A binder for this site has to recognize a surface made mostly of loops, where exposed nonpolar side chains lie among acidic and basic ones. The chemical problem is to cover the nonpolar groups without stranding the neighboring charges away from water or a partner. The target was a blue (type 1) copper domain-containing protein, and the binder was a helical minibinder of 66 residues.

Target sequence: MKKLIAILVVFVGFSITTQAQNKMMKKDVKTVSLEQTKGEFTQKSITLSPGTYVFEIANTGVGHDVGFVLAPKGKTDAANHIKNAYVTEVVKNNTSGHSKEVTLKKGEYVYFCPLNPTPQYTLVVK

Starting binder sequence: LLERFERILEAFRKPPGENGIFAGAMAFVFAEDNAEEFENDPELKKLYEEFKKEYEEKKKEYEASQ

In silico complex, binder last:
């Protein structure tokens, strides 16, 4: 009985430590979920606070692979793309993909997909 | 990994213009993110070298059209 209690305490302590380690290693990272249909994003504008984000991109019936571009407003050529905001692989029809972590500071940005293609949409960090 | 890279290259090789430059930028980022695998896999290495040559030619053509 007493030996079993000591084993349970150690096991519980291990579980708590593992959970705490996972939280400490994981930054405050929020997910921004966007959906593409043919010719458009269903989210027409986005407002965020400064922080670190992962973009999740859903391809809903576009019919071919899509991507994602985030860029400062007025600076949309490839040299100025926020490279971490690219999806880590092209997003197949009726699947989802994600970017790496993107740290955003205050400013005006645009998002679009050249592969769909879509128009440009405003993302404001304030 | 090879299949994922091949799909990016498929997008790069398709239509002319901005689409190809964007997909090319994705291909560079993909290779950088997986540099160890690209160094150690002869087929990935071969595809990447072919891509870099194609990208330089496509970039030159794009800049000439500006």
């Amino acid at each position: 009985m007493k030996k079993l209690i000591a084993i349970l305490v150690v096991f519980v302590g291990f579980s708590i430590t593992t959970q705490a380690q996972n939280k400490m290693m994981k930054k405050d990272v929020k997910t921004v979920s966007l959906e593409q249909t043919k010719g458009e994003f269903t989210q027409k504008s986005i407002t965020l606070s400064p922080g670190t984000y992962v973009f999740e991109i859903a391809n809903t019936g576009v019919g071919h692979d899509v991507g994602f571009v985030l860029a400062p407003k007025g600076k949309t050529d490839a040299a100025n793309h926020i490279k971490n905001a690219y999806v880590t692989e092209v997003v197949k029809n009726n699947t989802s993909g994600h970017s790496k972590e993107v740290t955003l500071k205050k400013g005006e940005y645009v998002y679009f997909c050249p592969l769909n293609p879509t128009p440009q949409y405003t993302l404001v960090v304030k | 990994l090879l299949e994922r890279f091949e799909r990016i290259l498929e997008a790069f090789r398709k239509p002319p213009g901005e689409n190809g430059i964007f997909a090319g930028a994705m291909a560079f980022v993909f290779a950088e993110d997986n540099a160890e695998e690209f160094e150690n896999d002869p087929e990935l290495k071969k595809l990447y070298e072919e891509f870099k040559k194609e990208y330089e030619e496509k970039k030159k053509e794009y800049e000439a059209s500006q």

Every structure and outcome here reflects a computed view of the interface, and none was measured in a laboratory.

In the starting model, the binder's first helix paired R4 with target E89 and R7 with target D65, and rested A11 against target L115. On its second helix, F22 met target H81 and P114, while A25, M26 and V29 gathered around target Y86, and D33 formed a salt bridge with target K100. This design served as the current lead when the trials began.

In trial 1, the R7E+A11L variant fell far short of the current lead in predicted binding. Binder R7 had paired with target D65 while lying close to the like charge of target K92. Glutamate might have suited the lysine, but it would also have faced the aspartate, and leucine at position 11 added bulk where alanine already touched target L115. The variant could not be placed reliably on the target, and either charge repulsion or crowding could have been responsible.

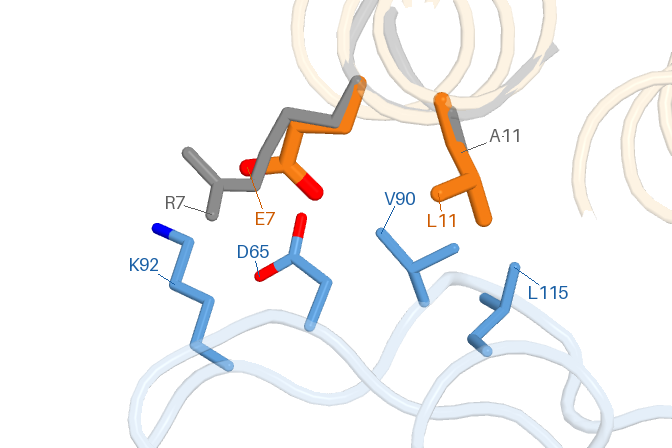
R7E+A11L laid onto the earlier pose, with old side chains in gray, new ones in orange, and target D65, V90, K92 and L115 in blue. In every panel, a dashed line is a polar contact in that particular model; some don't hold up in repeat predictions, and the text doesn't count them.

With M26K in place in trial 2, the binder was predicted to bind far worse. The methionine had reached from the second helix to target Y86, V87, E89 and V90, and with lysine there was no dependable bound arrangement. The two side chains are similarly long and flexible, so the likely cost was putting a charge into a largely nonpolar patch, even with target E89 nearby.

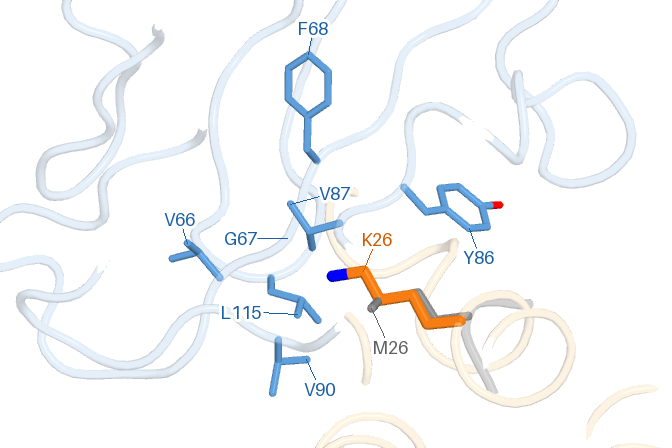
M26K superimposed on the earlier pose, among target residues including F68, Y86, V87, V90 and L115.

The M26G mutation in trial 3 seemed to hurt modelled binding badly. Glycine removed the side chain that had lain along the target's Y86 to V90 stretch, and the binder's position again became uncertain. This time no charge was introduced, which suggested that the space needed filling, although glycine may also have weakened the helix. M26 was retained.

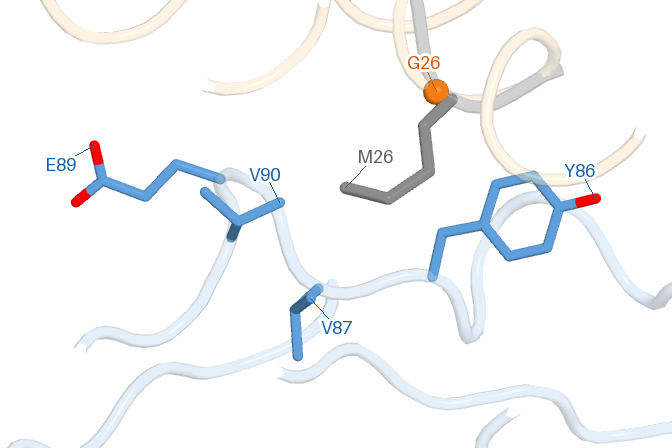
M26G overlaid on the earlier pose beside target Y86, V87, E89 and V90.

With V29T in trial 4, predicted affinity rose sharply. Valine on the second helix had touched target K83 and Y86, whereas threonine, similar in shape but with a hydroxyl replacing a methyl, kept only Y86. Elsewhere, binder E32 gained a salt bridge with target K83, binder I8 reached target V90, and binder P15 met target L115. Binder A25 lost its contact with target Y86, as did M26 with target V90. A less hydrophobic residue near the target lysine may have let the whole binder settle differently. V29T was carried forward in the current lead.

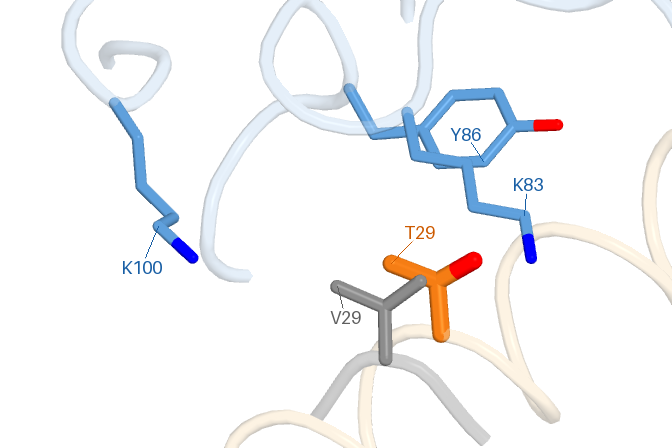
V29T with target K83, Y86 and K100.

In trial 5, the computed binding of the N19V+D33E variant was far below that of the current lead. On the second helix, N19 had rested against target P114 and D33 had paired with target K100. Valine replaced a polar amide with a branched hydrocarbon, while glutamate kept the charge but extended its reach. No trustworthy complex emerged, so the contacts could not show which mutation did the damage.

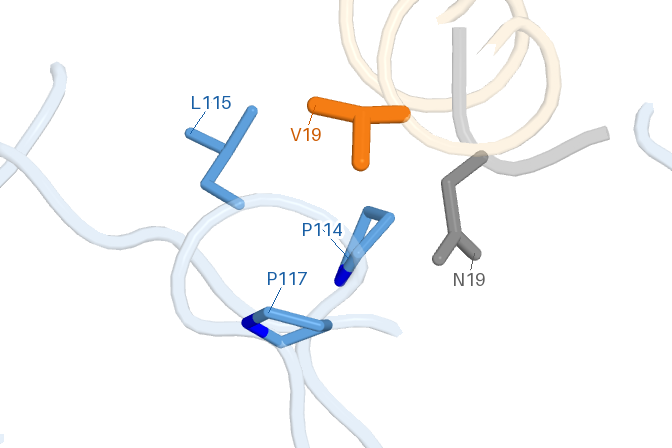
N19V laid onto the earlier pose near target P114, L115 and P117.

Carrying F22D in trial 6, the binder was expected to bind about as well as the current lead. The phenylalanine, on the second helix, had spread across target T76, D77, A78, H81, F112 and P114. Aspartate gave up T76 through A78 but kept the others and formed a hydrogen bond to H81. That polar interaction plausibly compensated for the lost packing, so a broad footprint did not make a residue irreplaceable. The current lead kept F22.

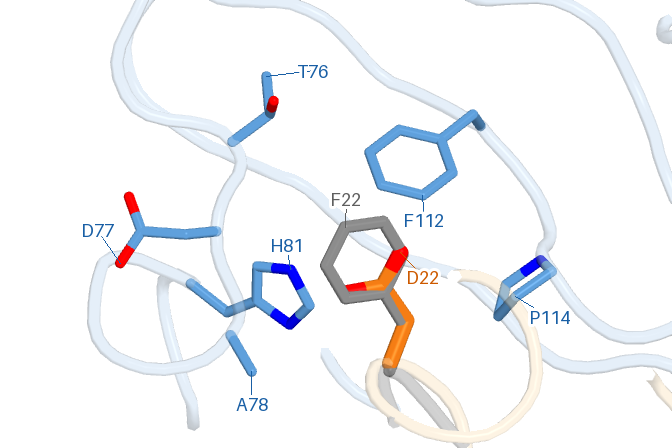
F22D with target T76, D77, A78, H81, F112 and P114.

The R4D mutation in trial 7 appeared to do severe harm to predicted binding. Near the start of the first helix, arginine had lain against target E89, formed a salt bridge with it and hydrogen-bonded to the backbone of target T88. The aspartate variant had no convincing placement. A short acid would be expected to lose those interactions and to repel E89 as well.

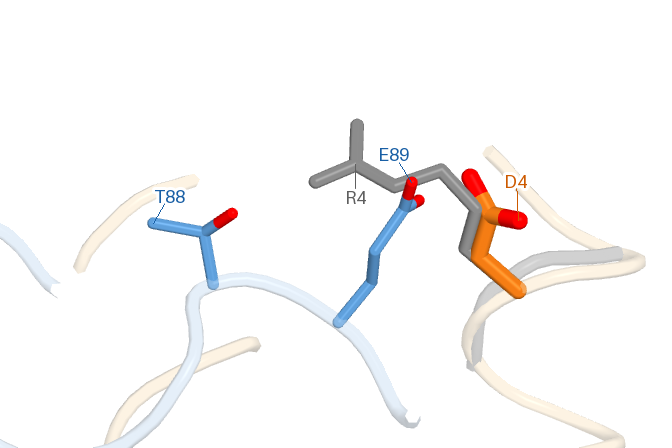
R4D beside target T88 and E89.

With A11D in trial 8, modelled affinity fell steeply. The alanine methyl had touched target L115, but aspartate found no consistent partner, and the binder adopted a different pose. A carboxylate is costly to remove from water beside a leucine, which may explain why the original arrangement was abandoned.

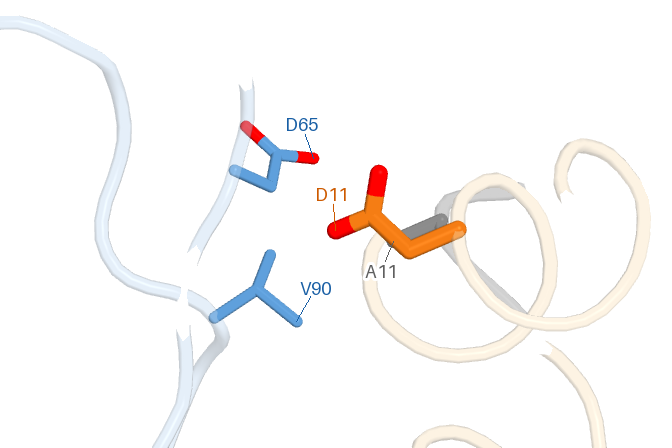
A11D with the old binder laid onto the new pose, showing target D65 and V90.

In trial 9, the R4Y+R7I variant underperformed the current lead by a wide margin in predicted binding. The mutations removed the positive charges through which the first helix had paired with target E89 and D65, and the model no longer settled on a bound orientation. Aromatic and aliphatic bulk apparently could not stand in for this charge pairing, though the separate costs remained unknown.

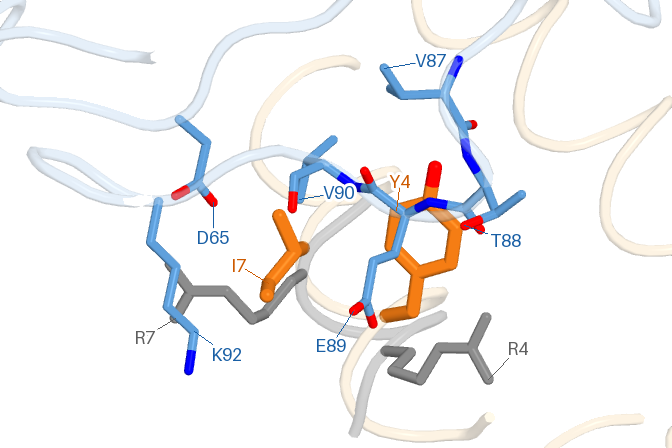
R4Y+R7I superimposed on the earlier pose, near target residues including D65, T88, E89 and K92.

With P15W in place in trial 10, predicted binding was about the same. Proline, in the loop between the binder's helices, had touched target L115. Tryptophan kept that contact, hydrogen-bonded to the L115 backbone and extended to target N116 and P117. However, binder I8 parted from target V90, F22 from target T76, and E32 from target K83. The local gains seemed to be offset by these losses, and P15 stayed.

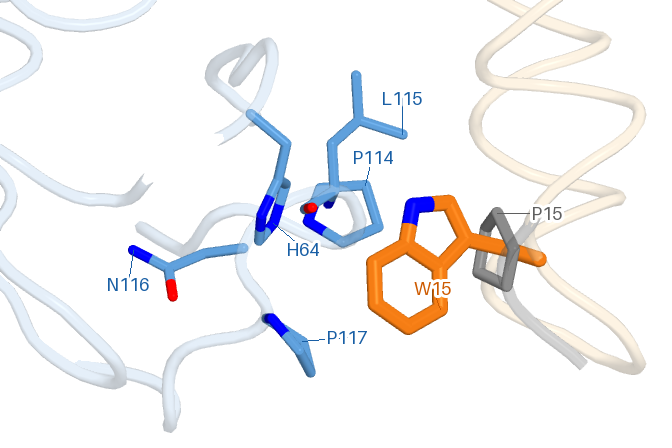
P15W with target H64, P114, L115, N116 and P117.

The F22W mutation in trial 11 seemed to hurt computed binding. The indole kept most of the phenylalanine's contacts, lost target D77 and added a hydrogen bond to the backbone of target T76. Binder M26 picked up target V87 and V90, while binder I8 lost V90. Since the smaller aspartate had been tolerated here, the larger ring may have nudged the binder into a less favorable seat. The mutation was not kept.

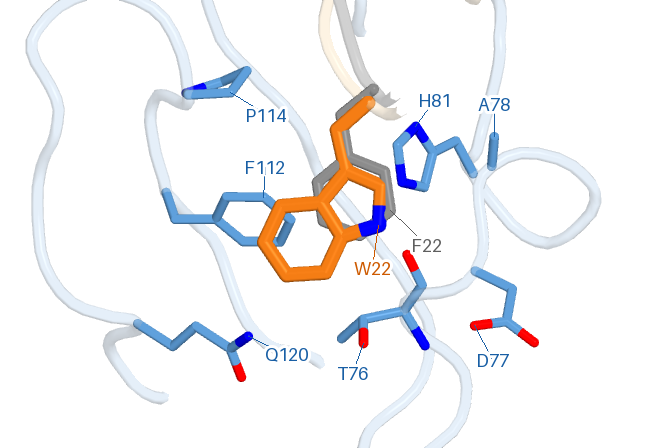
F22W among target residues including T76, D77, A78, H81, F112 and P114.

With F22W+T29V in trial 12, predicted affinity dropped far below that of the current lead. W22 made the same contacts as in the preceding trial, and the restored valine touched target K83 as well as Y86. Binder E32 lost its salt bridge to K83 and binder I8 left target V90, while M26 regained target V87, E89 and V90, much as in the starting design. The loss exceeded that from F22W alone, which supported a preference for threonine over valine at position 29.

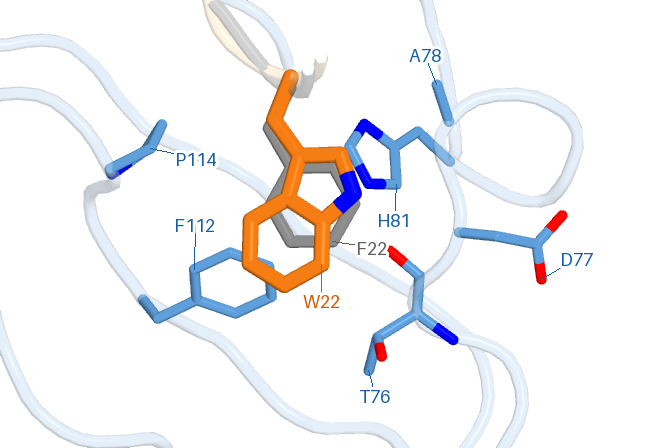
F22W in the double mutant, with target T76, D77, A78, H81, F112 and P114.

In trial 13, the R4L variant trailed the current lead badly in modelled binding. Leucine could offer neither the salt bridge to target E89 nor the hydrogen bond to the target T88 backbone, and no reliable docking was found. Because leucine is neutral and favors helices, the earlier result with aspartate was unlikely to reflect repulsion alone. The arginine's own polar interactions appeared to matter.

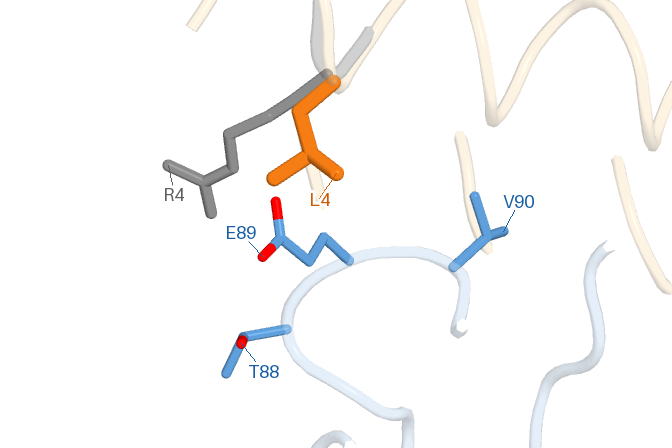
R4L overlaid on the earlier pose beside target T88, E89 and V90.

Given I8F+P16T in trial 14, the binder was predicted to bind better. Isoleucine on the first helix had touched only target V90, whereas phenylalanine lay across T88, E89 and V90, the same loop that binder R4 engaged. Position 16, in the binder's own loop, made no lasting target contact as either proline or threonine. The ring's wider coverage was the more visible explanation, but an effect of P16T on the loop could not be separated from it. Both mutations joined V29T in the current lead.

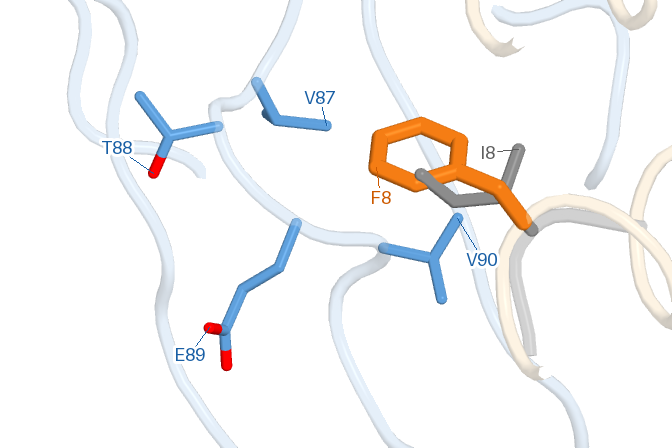
I8F with target V87, T88, E89 and V90.

The F8I+T29E combination in trial 15 appeared to weaken predicted binding. Returning to isoleucine narrowed the contact at position 8 to target V90. Glutamate at 29 touched target K83 and Y86, as threonine now did in the current lead, and added a salt bridge to target K100, but binder E32 lost its bridge to K83. The variant thus traded one ion pair for another while giving up aromatic packing. This was consistent with a useful role for F8, although either mutation could have contributed.

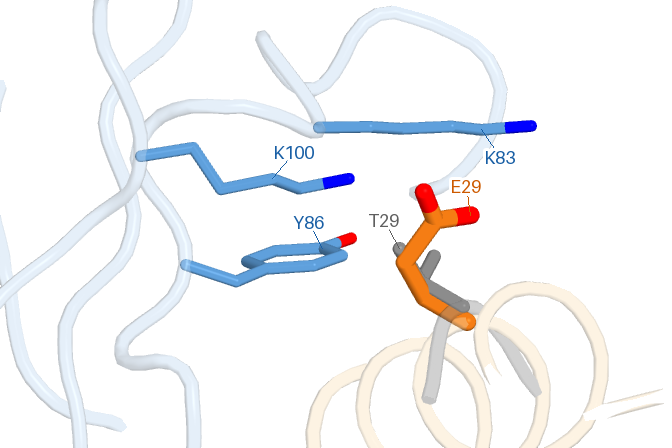
T29E with target K83, Y86 and K100.

With A23L in trial 16, computed affinity stayed about where it was. Alanine on the second helix had only grazed target P114 and L115, and leucine made fuller contact with both. Binder K14 also reached L115, and binder M26 reached P114. There was evidently room for a larger nonpolar group, but the contacts did not explain why filling it brought no benefit. A23 was retained.

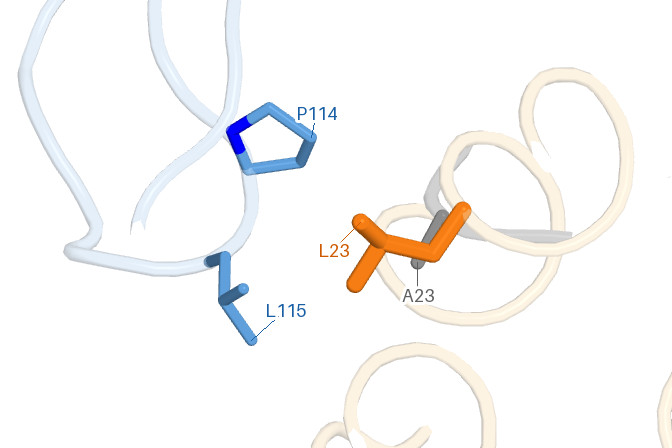
A23L beside target P114 and L115.

In trial 17, the A25L+E32D variant underperformed the current lead in predicted binding. Leucine on the second helix settled against target A78 and Y86, which alanine had scarcely reached, and binder M26 gained target P114, but binder F22 lost target T76 and A78. Shortening the acid at position 32 removed its salt bridge with target K83. Either the lost ion pair or competition between L25 and F22 for space could have outweighed the new packing.

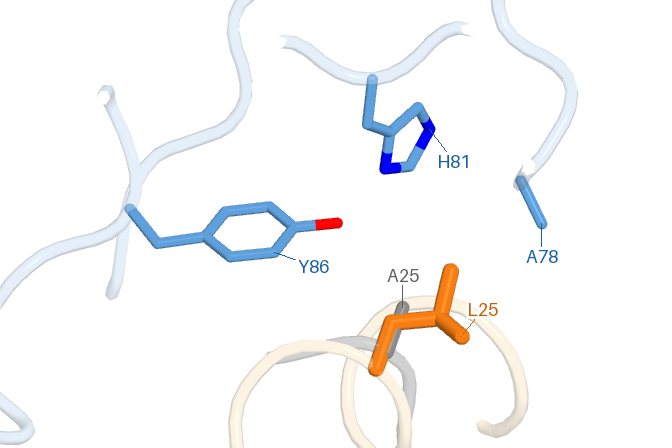
A25L with target A78, H81 and Y86.

With R4K+F8N in place in trial 18, the binder was expected to bind worse. Lysine preserved the salt bridge with target E89 but not the hydrogen bond to the target T88 backbone, and asparagine merely brushed target V90 where the ring had covered T88 through V90. Binder E32 also lost target K83. New contacts from binder M26 to target G67 and P114, and from binder F30 to target E89, did not make up the difference. The setback was milder than with the other replacements of R4, suggesting that positive charge preserved part of its role, but the loss could not be divided between the mutations.

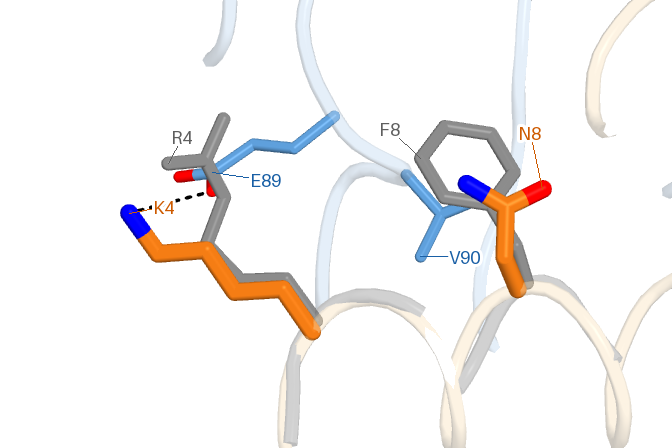
R4K+F8N with the old binder laid onto the new pose, showing target E89 and V90.

The T29A mutation in trial 19 seemed to leave modelled binding essentially unchanged. Alanine kept the contact with target Y86 and gave up that with target K83. The threonine hydroxyl therefore looked dispensable, and the earlier gain from V29T may have come mainly from removing valine's nonpolar bulk. T29 remained in the current lead.

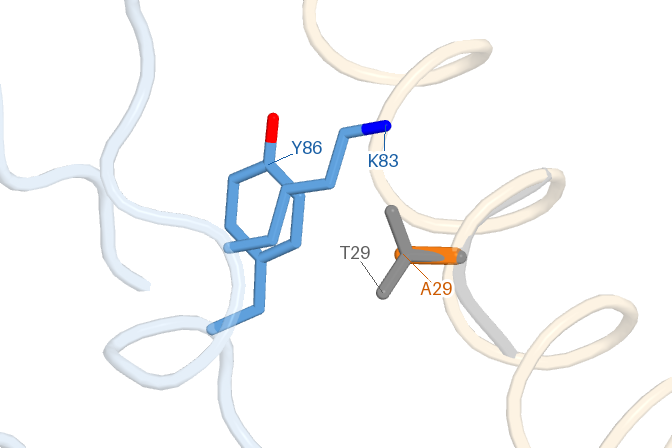
T29A beside target K83 and Y86.

The best design overall was the one from trial 14, carrying I8F+P16T+V29T. Its predicted binding was far better than that of the starting design, and its interface was modelled with confidence.

Final binder sequence: LLERFERFLEAFRKPTGENGIFAGAMAFTFAEDNAEEFENDPELKKLYEEFKKEYEEKKKEYEASQ

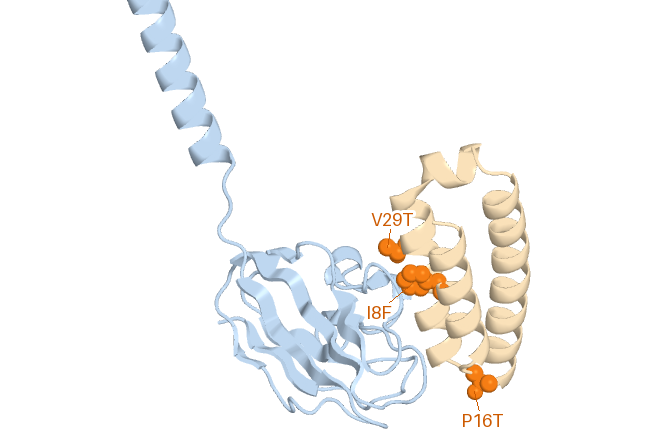
The whole final complex, with the target in pale blue, the binder in pale orange, and the side chains changed by I8F+P16T+V29T as orange spheres.

Taken together, the predictions favored a first helix that met the target's acids with positive charge. The clearest case was arginine at binder position 4, which engaged both target E89 and the T88 backbone. R7 paired with target D65, though it was only ever changed alongside another residue. The favored designs also supplied nonpolar contacts, with alanine at 11 against target L115, methionine at 26 against target Y86 and L115, and phenylalanine at 8 across target T88 to V90, whose benefit was seen only together with P16T.

On the second helix, the predictions preferred threonine or alanine at 29 beside target Y86. The best design kept E32 and D33 opposite target K83 and K100, and N19 against target P114, although none was tested alone. Position 22 accepted either phenylalanine or a hydrogen-bonding aspartate near target H81, and extra bulk at 15 or 23 was tolerated without reward. The changes to avoid, by these predictions, were loss of the positive charge at 4, an acid at 11, tryptophan at 22, lysine or glycine at 26, and valine at 29.